The target is a Cognatishimia protein of the polyketide cyclase / dehydrase and lipid transport family. Its binding site, a set of strands and neighboring loops, is engaged here by a 125-residue nanobody.

Target sequence: MEFTAKDDLDVPIEAAFDLLSDYDVIERMAMRRGVEVQRHNPEKPIGLGTSWDVEFEWRGKDVPMQAQIIKYERPDVLEIEAIMPGMDVVVHFELVALSKKRTRMHFHATSTAKTLPMRLLLQSLKLARSSIDRKIKERVSMQCRNLEERYAQAA

Starting nanobody: EVQLVESGGGLVQPGGSLRLSCAASRFTLSDYNTYWVRQAPGKGLEWVSEIQQNDGYIKYPDSVKGRFTISRDNAKNTLYLQMNSLRPEDTAVYYCAAQRIGRLYSSPGGSLGYRGQGTLVTVSS

In silico complex, binder last:
């Protein structure tokens, strides 16, 4: 099952990529929301192969997840693979320079169910497709506004 | 059993050179991100070089750039680190490591990949 969204942001492409991939900040934001996050091999700089153990709550259950950066092509492409019980998700960000000061963010996520319960879950999400697409668009737009705010503060 | 075995460490004078080897058994190194890390006495781990899985792109931190050279011989399934112009601060246990990118992250070898037992390099007058 695939999800896509795009939005534009008033940030130069290289700064947008660096802020989007600033996992020190992302880890702190996740921990404020009660998500347990532990980075593997912290001796290496953020990049291809950087990985985490993550645990979050969903519908009253603790869900373990392992995440890894599987593409890291500055300033254009960031791709993360997330592996959960019964489901794999690949999240793909592609940035396109619209000008020296503006960037378009393309978001693409692919969910692959590995068990019958997860296949049934994805099938139920297809019935609510328009609601899910709207929420994803909103979250991508919020991410773009967050990057703009962080860029303005660094200036 | 998957194994990475480092060799080639020893005592060397400042300005000298050493070549470290890391032989892999029971898996193919070219399918992995392969890299060297070191741990100086009383210090944490420090990354010192990497060959990336997909395109063979090679990276070094500034602390060793121009002095260290990583290479891989796929026919021998062996990773190398050529260390030139050695300094006393290069004294450490050197480990080779391999980390697979993508779905192989969940393979039976564990989520982090593989690391060898290390080889000691001592740079002293």
């Amino acid at each position: 099952m695939e999800f896509t969204a795009k939005d534009d942001l008033d940030v130069p492409i290289e700064a947008a990529f660096d802020l989007l991939s600033d996992y020190d900040v992302i880890e702190r934001m996740a921990m404020r929301r009660g998500v347990e996050v532990q980075r593997h091999n912290p001796e290496k700089p953020i990049g291809l192969g950087t990985s985490w153990d993550v645990e979050f709550e969903w519908r009253g259950k603790d869900v373990p997840m392992q995440a890894q950066i599987i593409k890291y092509e500055r300033p254009d492409v960031l791709e993360i693979e997330a592996i959960m019980p019964g489901m794999d998700v690949v999240v793909h960000f592609e940035l396109v320079a619209l000008s020296k000061k503006r960037t378009r963010m393309h978001f693409h996520a692919t969910s692959t169910a590995k068990t019958l319960p997860m296949r049934l879950l994805l099938q139920s999400l297809k019935l609510a497709r328009s609601s899910i697409d709207r929420k994803i668009k909103e979250r991508v737009s919020m991410q773009c506004r967050n990057l703009e705010e962080r860029y303005a503060q660094a200036a | 059993e998957v194994q990475l075995v480092e060799s080639g460490g020893g005592l060397v004078q400042p300005g000298g050179s050493l070549r470290l080897s890391c032989a892999a058994s029971r898996f193919t190194l070219s399918d992995y991100n392969t890299y060297w890390v070191r741990q100086a006495p009383g210090k944490g781990l420090e990354w010192v070089s990497e060959i990336q899985q997909n395109d063979g792109y090679i990276k070094y931190p500034d602390s060793v750039k121009g002095r260290f050279t990583i290479s891989r011989d796929n026919a021998k399934n062996t990773l190398y680190l050529q260390m030139n112009s050695l300094r006393p601060e290069d004294t450490a246990v050197y480990y080779c490591a391999a980390q697979r990118i993508g779905r192989l992250y969940s393979s039976p070898g564990g989520s982090l990949g593989y690391r060898g037992q290390g080889t000691l390099v001592t740079v002293s007058s």

All structures and binding effects here are computed predictions, not experimental findings. Numbering is sequential along each chain, with no antibody scheme.

At the start, the binder's CDR3 backbone hydrogen-bonds to target Gln68 and Glu81, while binder Tyr35, Trp47 and Glu50 gather around target Lys44. Each candidate is built on the template, the best design so far, and compared with it.

The first candidate combines N33E and I101F. Binder Asn33, in CDR1, grazes target Lys44 and Leu48, and Ile101, in CDR3, rests against target Leu48 and Ile70. In the model, the pair seems highly unfavorable to binding, and no reliable pose emerges. The ring may crowd that hydrophobic patch, or the new charge may suit it poorly.

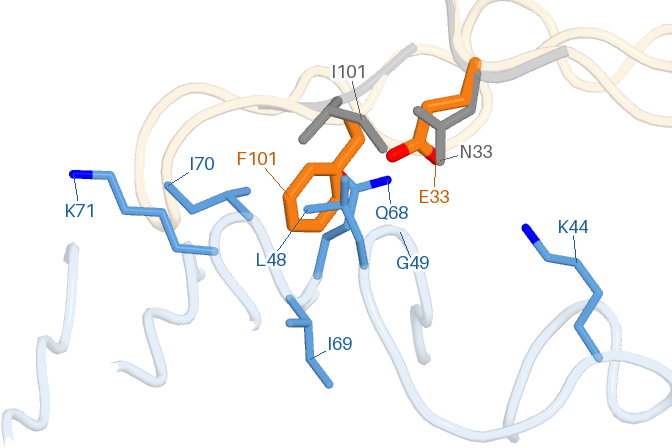
I101F and N33E laid onto the template's pose near target Lys44, Leu48 and Ile70, with old side chains gray, new ones orange and target residues blue. Only one of the repeated predictions is pictured each time, with dashes for its possible hydrogen bonds; the text counts only contacts that most of the models share.

I101T and Y105H change the same isoleucine and CDR3's Tyr105, which brushes target Gln66 and Ile83. They greatly weaken predicted binding and leave the pose uncertain. Threonine, smaller and more polar, may cover the patch less well.

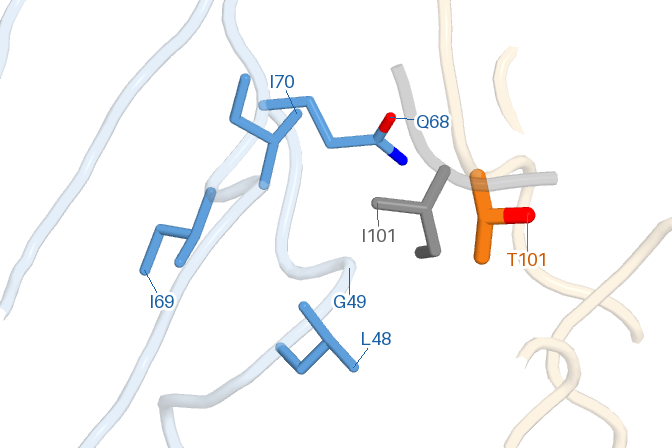
I101T beside target Leu48 and Ile70.

Q52V and Q99N shorten two glutamines: CDR2's Gln52 lies against target Leu48, and CDR3's Gln99 hydrogen-bonds to the backbone of target Gly49. Predicted binding is far worse than the template's, with no dependable pose. Asparagine may fall short of that backbone, though either change could be responsible.

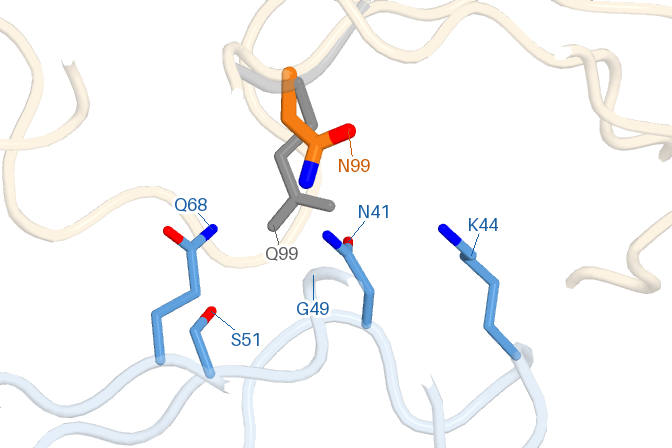
Q99N laid onto the template's pose near target Lys44 and Gly49.

I101L and G102R alter the isoleucine on target Leu48 and Ile70 and its neighbor Gly102, whose backbone bonds to target Gln68. Against the template, this variant is predicted to bind much more weakly. It cannot be placed confidently; perhaps the loop has no room for arginine.

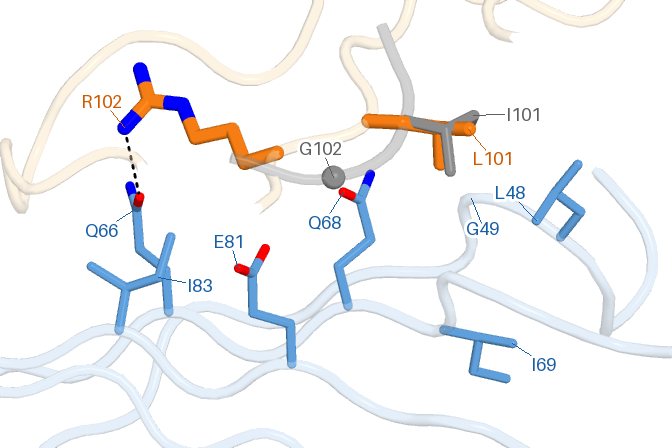
I101L and G102R near target Leu48, Gln68 and Glu81.

G102S and Y105L replace that glycine and the tyrosine skimming target Gln66 and Ile83. The changes seem to hurt modelled binding, and the pose is again unresolved. Glycine may permit a backbone shape that serine resists. The starting design remains the template.

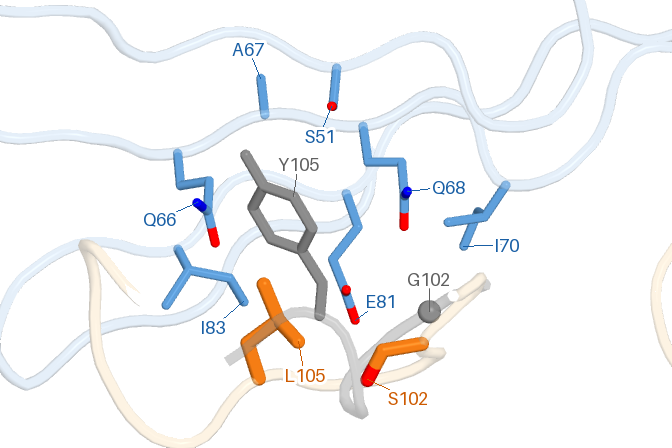
G102S and Y105L near target Gln66, Gln68 and Ile83.

R103H and Y105R change CDR3's Arg103, whose backbone bonds to target Glu81, and the lightly engaged Tyr105. Placed in the template, they appear highly favorable to predicted binding, and both are carried forward. His103 keeps the backbone bond. Arg105 lies against target Ile83, Asp88 and Lys114, hydrogen-bonds to the backbones of Met84 and Met87, and forms a salt bridge with Asp88. Binder Gln99 also gains a bond to target Lys44. Arginine's long reach and positive, hydrogen-donating tip probably suit this loop, although His103 may contribute.

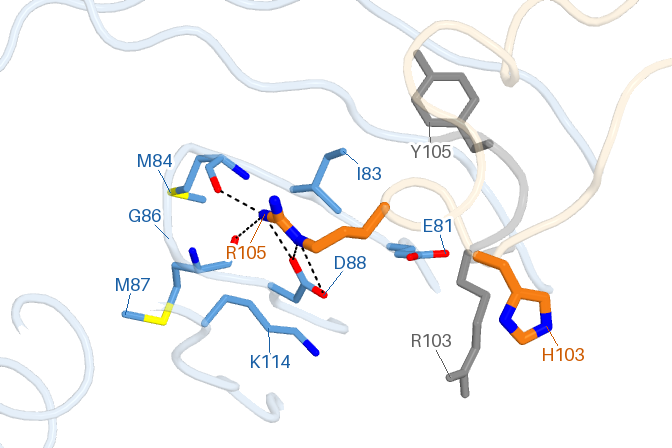
Y105R and R103H near target Glu81, Ile83 and Asp88, with the old binder laid onto the new pose.

N33F and R105S replace Asn33, now bonded to the backbone of target Leu48, and the arginine paired with target Asp88. Together they weaken computed binding. Phe33 contacts target Lys44 and Leu48, while Ser105 touches Ile83 and hydrogen-bonds to Asp88 and Lys114. These contacts apparently cannot replace the salt bridge and backbone bonds.

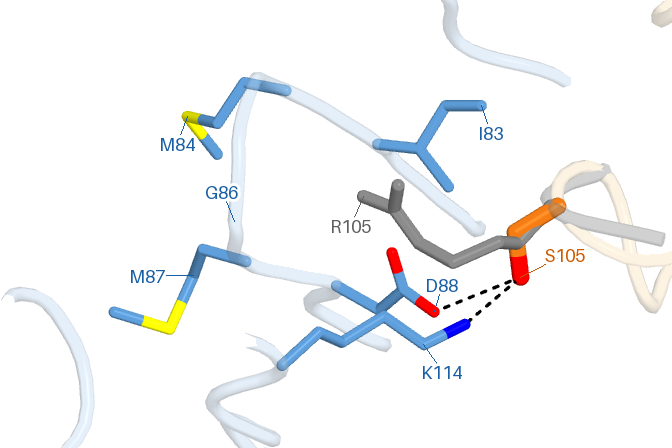
R105S near target Ile83, Asp88 and Lys114.

R105I and S111T change the same arginine and CDR3's Ser111, which has no lasting target contact. Expected binding is far worse than the template's. Thr111 bonds to target His40 and touches Ser51, but Ile105 retains only Ile83. Binder Leu104 loses hold of target Glu81, and binder Gln99 of Lys44. Losing arginine's polar network probably outweighs the gains.

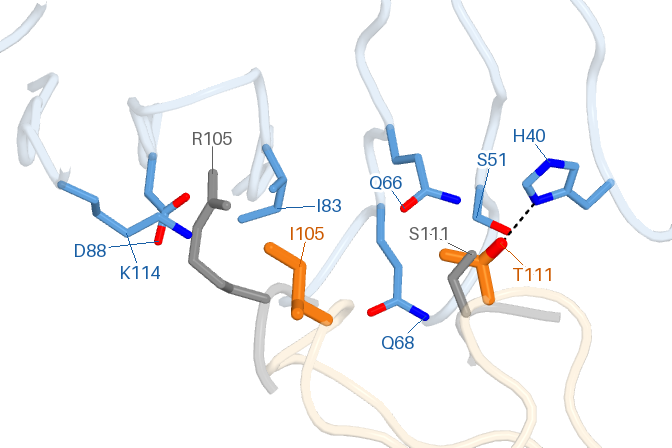
R105I and S111T with target His40, Ser51, Ile83 and Asp88.

S111P changes that unengaged serine alone. Variant and template are predicted to bind about equally, so serine stays. Pro111 meets target His40 and Gln66, a reminder that added contact need not improve a design.

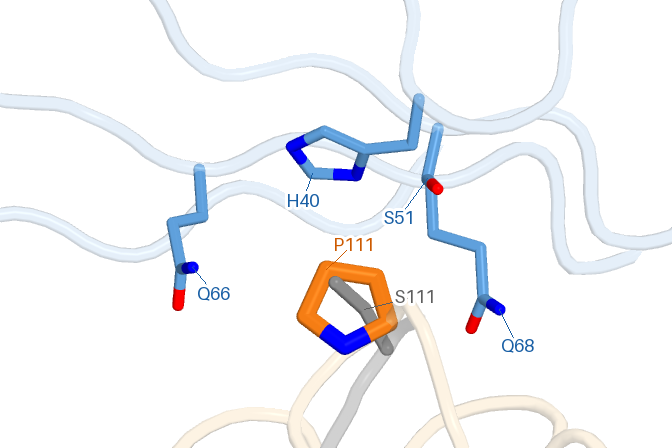
S111P near target His40 and Gln66.

L112F enlarges CDR3's Leu112, which only grazes target His40 in this template. The change seems to do little to computed binding and is not kept. Phe112 settles against target His40, Ser51 and Gln66, polar residues that may offer little reward for hydrophobic bulk.

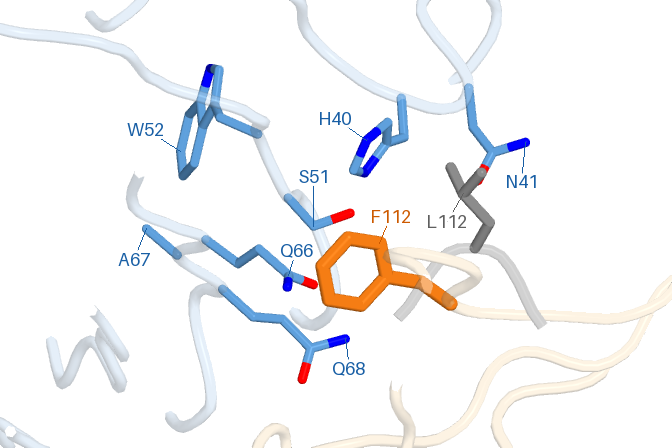
L112F near target His40, Ser51 and Gln66.

N33Q and R105F revisit the asparagine bonded to target Leu48 and the arginine at target Asp88. The combination looks highly unfavorable to modelled binding. Gln33 preserves the backbone bond, but Phe105 touches only Ile83. Binder Gln99 loses its bond to target Lys44, and Leu104 its contact with target Gln66 and Ala67. The likelier cause is phenylalanine, whose ring has neither charge nor hydrogen-bond donors.

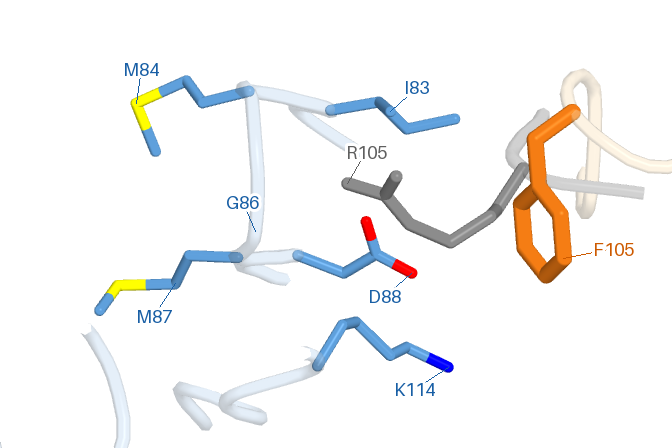
R105F near target Ile83 and Asp88.

Y35N and L112Q replace CDR1's Tyr35, which leans on target Lys44, and the leucine at the edge of target His40. They strengthen predicted binding, and both enter the template. Asn35 still touches Lys44, while Gln112 rests on His40 and makes a backbone hydrogen bond with target Asn41. Binder Ser111 gains bonds to target His40 and Ser51, although Gln99 loses its bond to Lys44. Glutamine may seat the loop better on this polar surface.

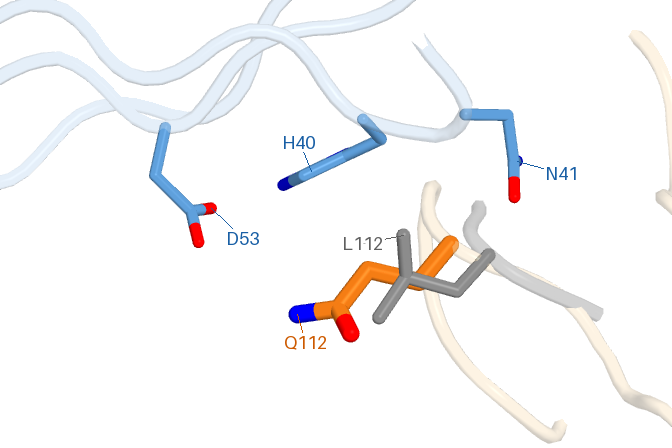
L112Q near target His40 and Asn41.

R105Y alone replaces the arginine bridging to target Asp88. Computed binding is worse than the template's. Tyr105 keeps the packing and the bonds to target Met84 and Met87, but lacks the salt bridge, suggesting that charge matters. Binder Leu104 also slips from target Gln66 and Ala67, and Gln112 loses its bond to target Asn41.

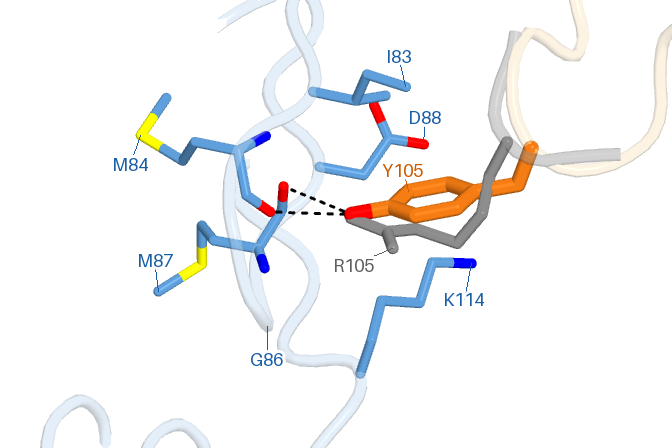
R105Y near target Met84, Met87 and Asp88.

N35Y restores tyrosine where binder Asn35 touches target Lys44. Against the template, the variant is predicted to bind tighter, and it takes over. Tyr35 also contacts Lys44, and the bonds from binder Asn33 to target Leu48 and from Gln99 to Lys44 return, while Ser111 loses its bond to target His40. The ring may help position the lysine. With tyrosine back, the earlier paired gain can be credited to L112Q.

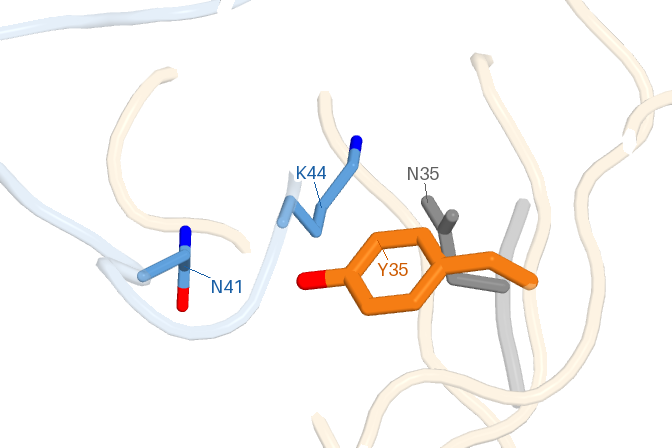
N35Y near target Asn41 and Lys44.

L104R and R105L exchange neighbors in CDR3. Leu104 spans target Gln66, Ala67, Gln68, Glu81 and Ile83, with a backbone bond to Glu81, and Arg105 holds the target's Asp88 loop. The exchange seems to hurt predicted binding badly. Arg104 scarcely reaches Glu81, and Leu105 makes no stable contact. Binder Gln99 trades target Lys44 for Ser51, and Ser111 bonds to target His40 again. Each side chain apparently needs its own place.

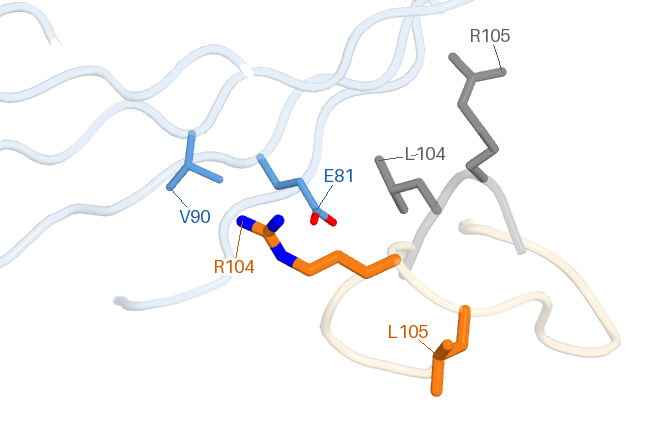
L104R and R105L near target Glu81 and Val90, with the old binder laid onto the new pose.

I101M and G102R change the isoleucine on target Leu48 and Ile70 and the glycine bonded to target Gln68. They sharply weaken modelled binding, leaving no trustworthy pose. Crowding is plausible, but there are no contacts to confirm it.

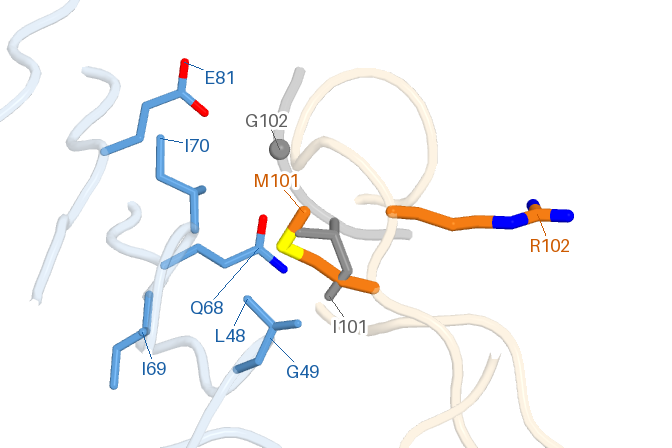
I101M and G102R near target Leu48, Gln68 and Ile70.

The best design overall is the N35Y candidate, which differs from the start by R103H, Y105R and L112Q. It has a confidently modelled interface and is predicted to bind far better than the start.

Its sequence: EVQLVESGGGLVQPGGSLRLSCAASRFTLSDYNTYWVRQAPGKGLEWVSEIQQNDGYIKYPDSVKGRFTISRDNAKNTLYLQMNSLRPEDTAVYYCAAQRIGHLRSSPGGSQGYRGQGTLVTVSS

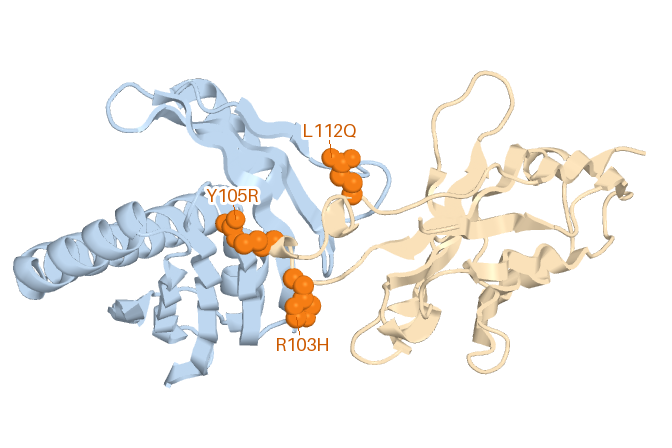
The whole final complex, with the target pale blue, the binder pale orange and the side chains that differ from the start as orange spheres.

Against this target, the predictions most clearly favor arginine at binder position 105, long and charged enough to engage target Asp88 and the nearby backbone. They also favor glutamine over leucine at 112, beside target His40 and Asn41, and tyrosine over asparagine at 35, where it joins binder Trp47, Glu50 and Gln99 around target Lys44.

The favored CDR3 keeps hydrophobic Ile101 on target Leu48 and Ile70, Leu104 across the strands, and the backbones of Gly102 and His103 bonded to target Gln68 and Glu81. Every candidate altering binder positions 33, 52, 99, 101, 102 or 104 fares worse, though always with two changes at once, so individual blame is uncertain. The predictions argue against uncharged residues at 105 and against disturbing Ile101 and Gly102, and they show no clear benefit from extra nonpolar contact at 111 or 112.